A nanobody against elongation factor P, mutation by mutation

The starting design was a 124-residue nanobody that sat with all three of its CDR loops against a patch of strands and loops on its target, elongation factor P, a bacterial translation factor. All structures here were computer predictions, and effects on binding were estimated from how those modelled interfaces were rated, not from experiment.

Target sequence: MISSNDFRPGVSIVLDGSVWRVIDFLHVKPGKGSAFVRTTLKNVQSGKVLEKTFRAGETVPQATLEKITMQHTYKEGDEFVFMDMESYEEGRLSAAQIGDRVKYLKEGMEVNVIRWGEQVLEVELANSVVLEVIQTDPGVKGDTATGGTKPAIVETGATVMVPLFISQGERIKIDTRDDKYLGRE

Starting nanobody: QVQLVESVGGLVQPGDSLRLSCAASGPHFRAYVFAWFRQVPGKEREFVSHIGPFDKTKYADSVEGRFTISRDSAKRTVYLQMNTLAPEDTAAYYCAAYRPRGKPGTDENDYGSWGQGTLVTVSS

Backbone model:
Amino acid sequence: MISSNDFRPGVSIVLDGSVWRVIDFLHVKPGKGSAFVRTTLKNVQSGKVLEKTFRAGETVPQATLEKITMQHTYKEGDEFVFMDMESYEEGRLSAAQIGDRVKYLKEGMEVNVIRWGEQVLEVELANSVVLEVIQTDPGVKGDTATGGTKPAIVETGATVMVPLFISQGERIKIDTRDDKYLGRE
Amino acid sequence: QVQLVESVGGLVQPGDSLRLSCAASGPHFRAYVFAWFRQVPGKEREFVSHIGPFDKTKYADSVEGRFTISRDSAKRTVYLQMNTLAPEDTAAYYCAAYRPRGKPGTDENDYGSWGQGTLVTVSS
Repeated sequence: MISSNDFRPGVSIVLDGSVWRVIDFLHVKPGKGSAFVRTTLKNVQSGKVLEKTFRAGETVPQATLEKITMQHTYKEGDEFVFMDMESYEEGRLSAAQIGDRVKYLKEGMEVNVIRWGEQVLEVELANSVVLEVIQTDPGVKGDTATGGTKPAIVETGATVMVPLFISQGERIKIDTRDDKYLGRE
Repeated sequence: QVQLVESVGGLVQPGDSLRLSCAASGPHFRAYVFAWFRQVPGKEREFVSHIGPFDKTKYADSVEGRFTISRDSAKRTVYLQMNTLAPEDTAAYYCAAYRPRGKPGTDENDYGSWGQGTLVTVSS
């Protein structure tokens, strides 16, 4: 349980069976009437934003989140199998649970899994990854060679826009947050 | 289940080095703990070394500093580099594997898959 008086950005609370993160708050003490806390909350899983007012000192359940480092060990059917790096227990995650960044996931990569009890709320990949280019067209000489980009397919199947000088077989560093080429390894 | 086949061992002199390999066939190589055990005839099998899914290693006190376990997931092979061999290292060496349910241990009874063993002899 946490008091609304103790809200800070980054605190997680439980509302209606879901986990919400406090992203902003304002303590208000009106001239007449009871003090309250106007709070902006973000649903950790859906990203939905909600404004809610709490009485000053009102208590609500606080979500205790676990951050578990796991390694992707193999894929079985449509499931990605991971092993908890501390307990050695296996877990299975779907592409939907991992999210769009699953397109960068390769065996041996580590992820952080954010859980509330047994519920997976978020899966974090590293901010950058290194992957091999398996297919890309030859660079086109001419006016596009210095400022142009081209698509490249990496070993995980994702498409990344790369400079024209990148060739098949090269290992490239990719920002997983914005899908941008960061350089050669 | 993973199937394990050790390389041919050998006869060496004290102070020599020898590298053993263990080919692992079957799915999910990364999920296994791989270990080496050894047995002198007439004695109980003893733990030598293991390497876990995250490349964490452990060694018996008698070999630490001299032996190195490693693995290559692309080749699906486990290695034991044995340096500074002594006559007391003479034994049959066995590759073993299991899928962990907790922090890997040294108990041979945890290992469900075993190779046939290979003899290493260090002359006296």

Residues are numbered sequentially along each chain, not by an antibody scheme. In the nanobody's CDR1, H28 and A31 lay against target Y74, and R30 against target E107 and G108. In CDR2, P53 touched target M83 and Y88, while F54 spread across target Q71, M83, D84, M85 and Y88. In CDR3, R99 engaged target Y74 and E90, P100 met target M83 and Y88, and P104 rested on Y88.

The first design changed P to T at position 53 and came out far behind the start in the prediction. The proline had fitted against target M83 and Y88, whereas with threonine the nanobody could not be placed reliably. Proline offers a small nonpolar ring and also restrains the backbone, so the mutation may have cost both a contact surface and the shape of CDR2.

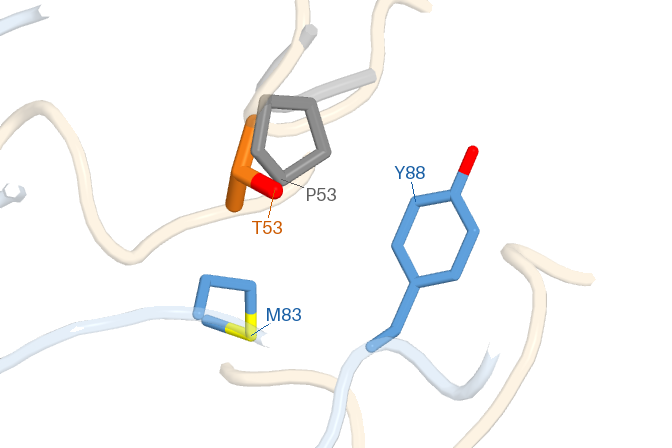
P to T at position 53 beside target M83 and Y88, with the old side chain gray, the new one orange and target residues blue. Only one of the repeated predictions is pictured each time, with dashes for its possible hydrogen bonds; some don't hold up in repeat predictions, and the text doesn't count them.

Changing P to I at position 104 was predicted to impair binding severely. Isoleucine still lay against target Y88, as proline had. The nanobody even gained a salt bridge from R30 to target E107 and a backbone-to-backbone hydrogen bond from G102 to target S87. These contacts do not explain the loss, though proline's restraint on CDR3 may have mattered.

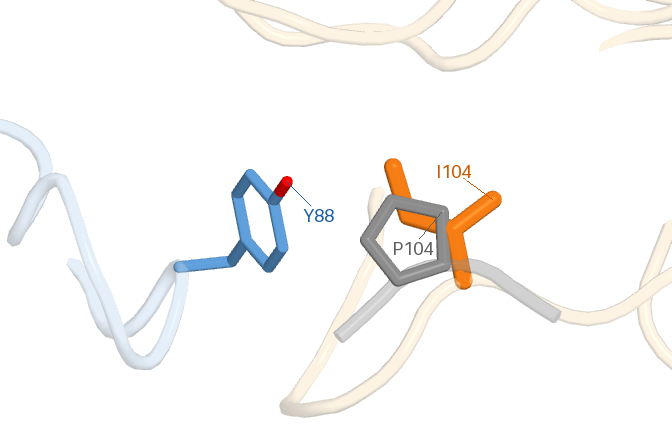
P to I at position 104, with target Y88.

With R to F at position 99, the design fell far behind in the prediction. The arginine had lain against target Y74, hydrogen-bonded to it and formed a salt bridge with target E90. The phenylalanine design had no dependable placement. A phenyl ring can cover a tyrosine, but it brings neither a hydrogen-bond donor nor a positive charge, which probably made it a poor partner for this site.

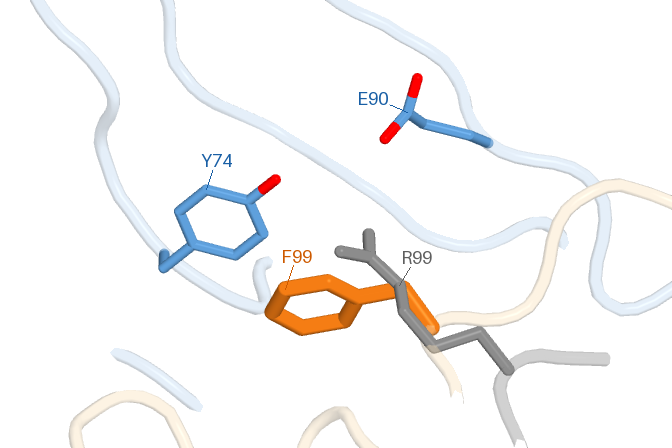
R to F at position 99, with target Y74 and E90.

Mutating F to I at position 54 also brought a large predicted loss of binding. The phenylalanine had reached from target Q71 across M83, D84 and M85 to Y88, and without it the modelled complex became uncertain. Isoleucine is hydrophobic too, but it is smaller and branches next to the backbone, so it presumably could not stand in for a broad, flat ring.

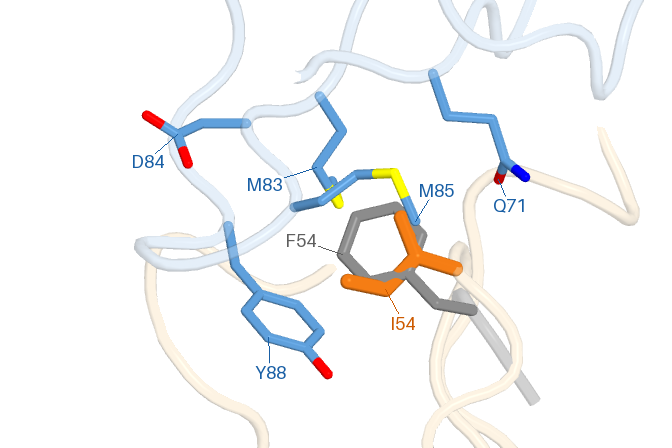
F to I at position 54, with target Q71, M83, D84, M85 and Y88.

The design with R to Y at position 99 came out far behind in the prediction, again without a trustworthy position on the target. Unlike phenylalanine, tyrosine can donate a hydrogen bond, yet that did not make up for the arginine's contacts with target Y74 and E90. Taken together, the aromatic replacements suggested a need for positive charge on a long, flexible side chain.

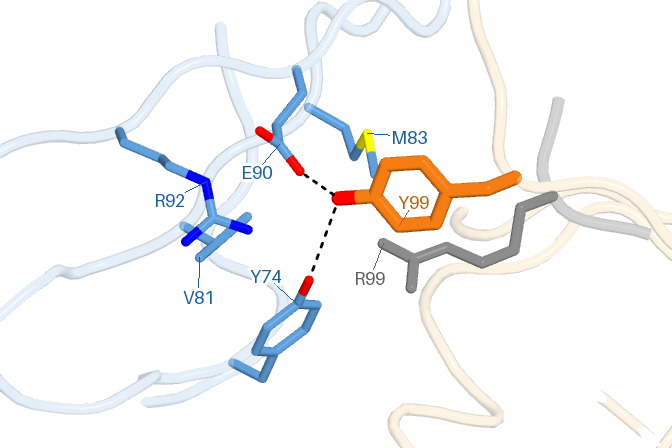
R to Y at position 99, with target Y74, V81, M83, E90 and R92.

Replacing R with G at position 30 was predicted to weaken binding greatly. The arginine had leaned on target E107 and G108, and the glycine design did not settle convincingly anywhere. Glycine removes the side chain and loosens the backbone, and either effect could have unseated CDR1. The starting design remained the best design so far.

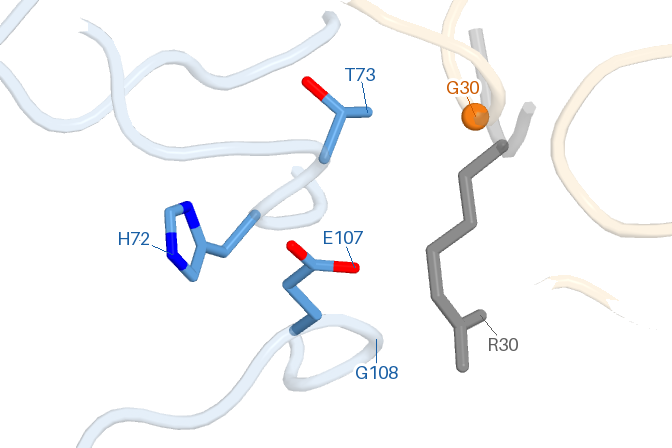
R to G at position 30, with target H72, T73, E107 and G108.

The mutation K to P at position 103 was predicted to improve binding. The lysine had only grazed target Y88, but the proline settled against it. Proline rings sit well on aromatic faces, and a second proline next to P104 may also have stiffened this stretch of CDR3. The mutation was kept, making this the best design so far.

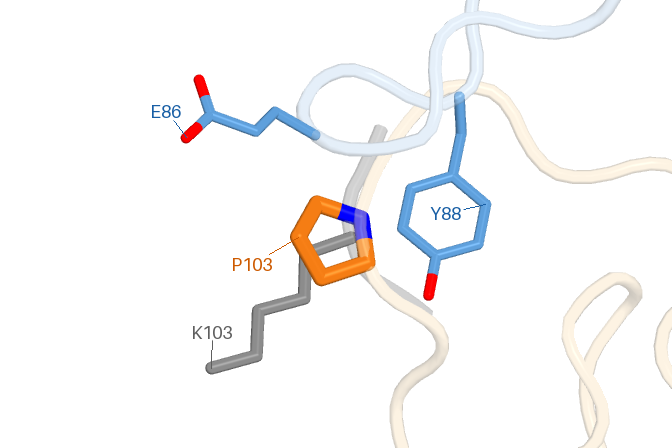
K to P at position 103, with target E86 and Y88.

On that background, G to D at position 52 came out ahead in the prediction. The glycine had made no lasting contact with the target, whereas aspartate lay against target Y88 and hydrogen-bonded to it. A short carboxylate is a good acceptor for a tyrosine hydroxyl, so it plausibly added a polar anchor to a residue already held by nonpolar contacts. The best design so far now carried both D52 and P103, and the following mutations were made on it.

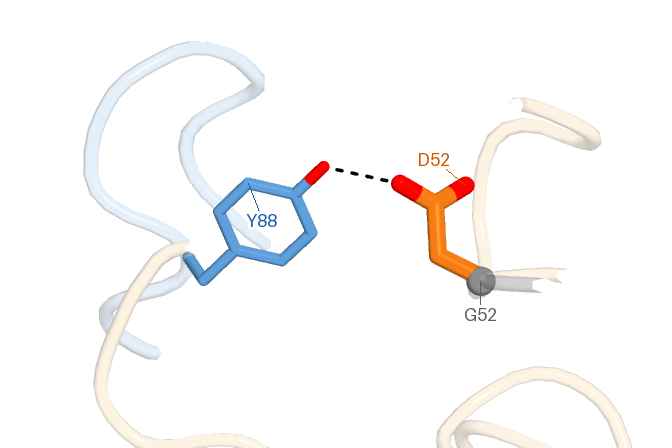
G to D at position 52, with target Y88.

Changing G to R at position 102 left predicted binding about the same. Arginine merely brushed target S87 and Y88, just as glycine had, so its added length and charge apparently found no partner. It was not carried forward.

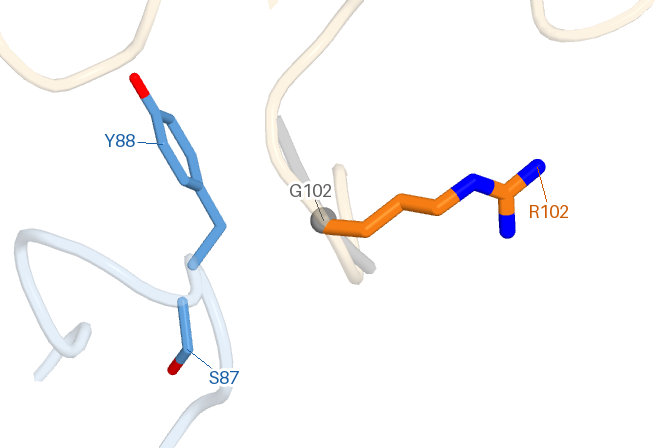
G to R at position 102, with target S87 and Y88.

The design with G to T at position 105 came out roughly level in the prediction and was not kept either. Neither residue was in sustained contact with the target, and the loop seemed able to accept a side chain here without benefiting from it.

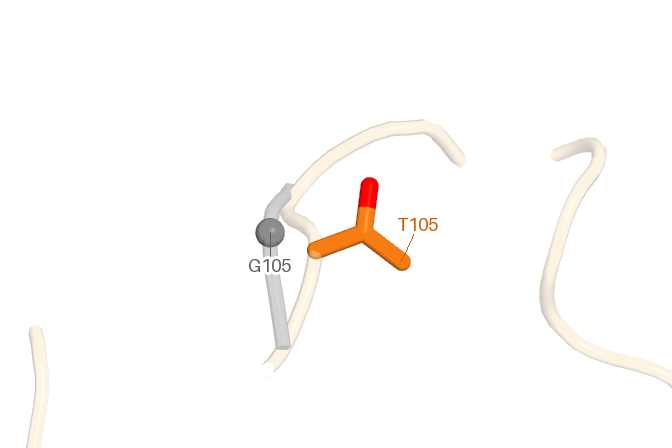
G to T at position 105, with no target residue near enough to be drawn.

With F to Q at position 54, predicted binding dropped sharply. In the best design so far, the phenylalanine covered target Q71, M83, M85 and Y88. Glutamine stayed against M85 and Y88 and added a hydrogen bond to the backbone of M85, but it let go of Q71 and M83. A polar amide was probably poor compensation for the ring on this methionine-rich surface.

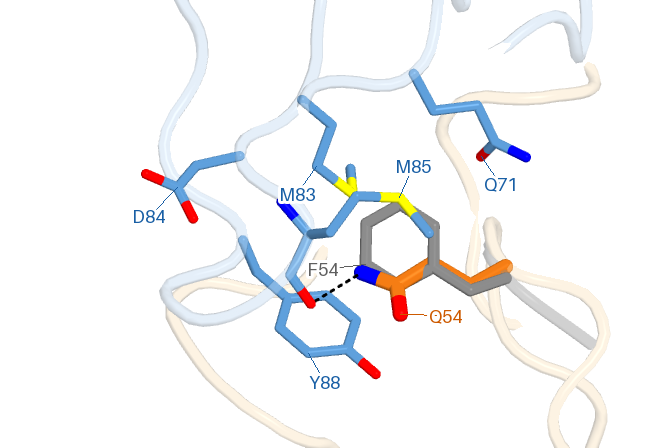
F to Q at position 54, with target Q71, M83, D84, M85 and Y88.

Mutating G to V at position 102 made no real difference to predicted binding, and the glycine stayed. Valine, too, only skimmed target S87 and Y88. With a charged and a hydrophobic replacement behaving alike, this position appeared to lie at the tolerant rim of the interface.

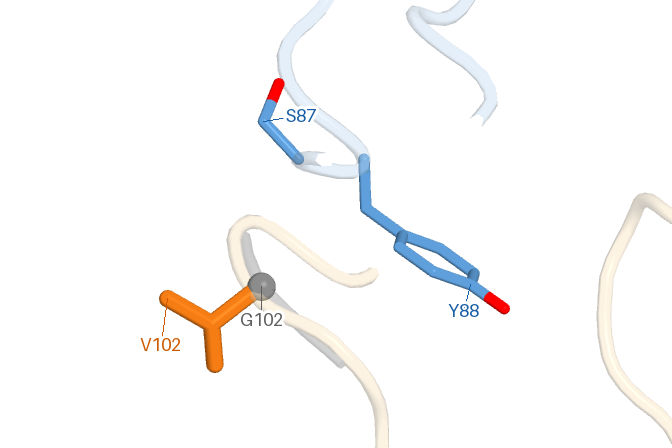
G to V at position 102, with target S87 and Y88.

The design carrying F to L at position 54 came out behind in the prediction. Leucine kept the phenylalanine's contacts with target Q71, M83, M85 and Y88, and nanobody K56 gained a hydrogen bond to the backbone of target M85. However, nanobody R30 lost touch with target G108, and nanobody P100 with target M83. Leucine's loss was milder than those of isoleucine and glutamine, perhaps because it mimics the ring's reach and nonpolar character better, though still imperfectly.

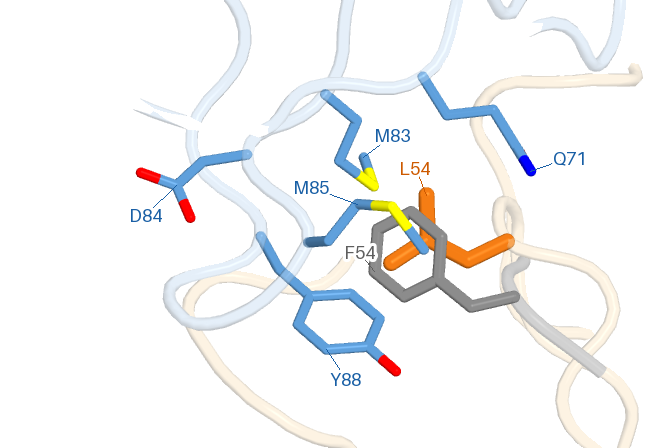
F to L at position 54, with target Q71, M83, D84, M85 and Y88.

Exchanging D for V at position 52 was predicted to impair binding. Valine still rested against target Y88 but could not hydrogen-bond to it as aspartate had. Since the two side chains are similar in size, the comparison suggested that the polar interaction, beyond simply filling space, accounted for aspartate's advantage. D52 was retained.

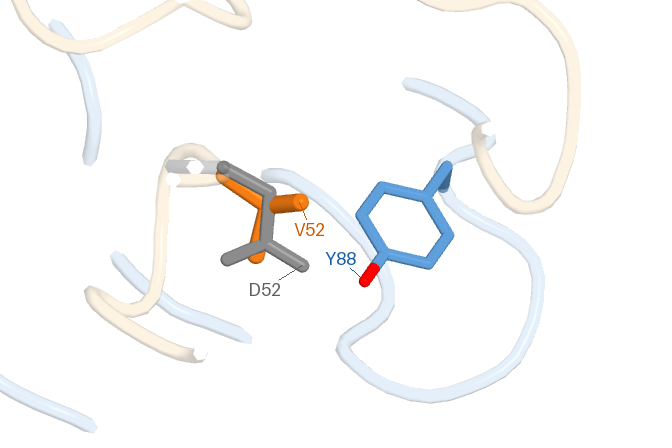
D to V at position 52, with target Y88.

The mutation R to Q at position 101 left predicted binding essentially unchanged and was not adopted. The arginine had made only glancing contact with target S87 and Y88, and glutamine did so with S87 alone. Positive charge seemed dispensable here, in contrast to position 99, where it had an acidic partner.

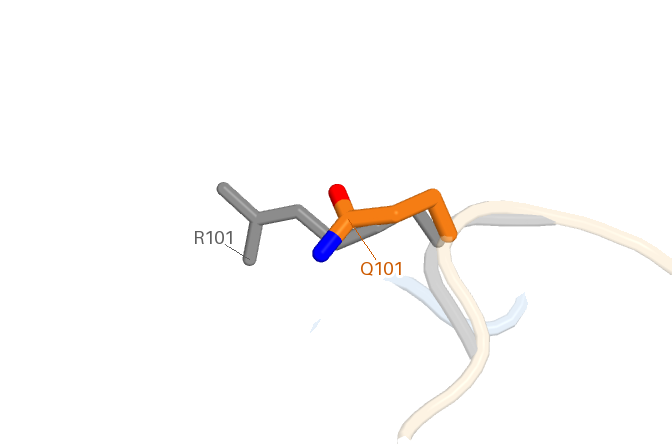
R to Q at position 101, with no target residue close enough to be drawn.

The best design overall combined K to P at position 103 with G to D at position 52. It came out far ahead of the start in the prediction, although its modelled interface was only moderately certain.

Final nanobody: QVQLVESVGGLVQPGDSLRLSCAASGPHFRAYVFAWFRQVPGKEREFVSHIDPFDKTKYADSVEGRFTISRDSAKRTVYLQMNTLAPEDTAAYYCAAYRPRGPPGTDENDYGSWGQGTLVTVSS

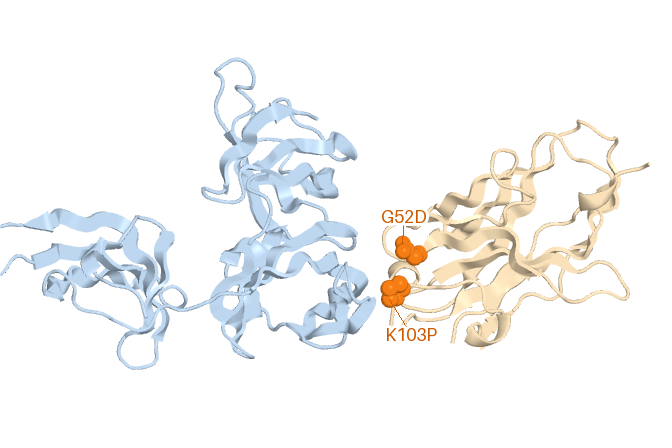
The whole final complex, with the target pale blue, the nanobody pale orange and the side chains that differ from the start as orange spheres.

The predictions favored a binder that closely surrounds target Y88, with nanobody prolines at 53, 100, 103 and 104 and a short hydrogen-bond acceptor, aspartate, at 52. They favored a broad aromatic ring at nanobody position 54, over target Q71, M83, M85 and Y88, and an arginine at 99 to link target Y74 and E90. Arginine was also preferred to glycine at 30, beside target E107 and G108. Nanobody H28 and A31 lay against target Y74, but they, like P100, were never varied. The changes to avoid, by these predictions, were giving up proline at 53 or 104, aliphatic or polar replacements at 54, aromatics at 99, stripping the side chain from 30 and losing the hydrogen bond at 52. Positions 101, 102 and 105 tolerated the substitutions tried but offered no predicted gain.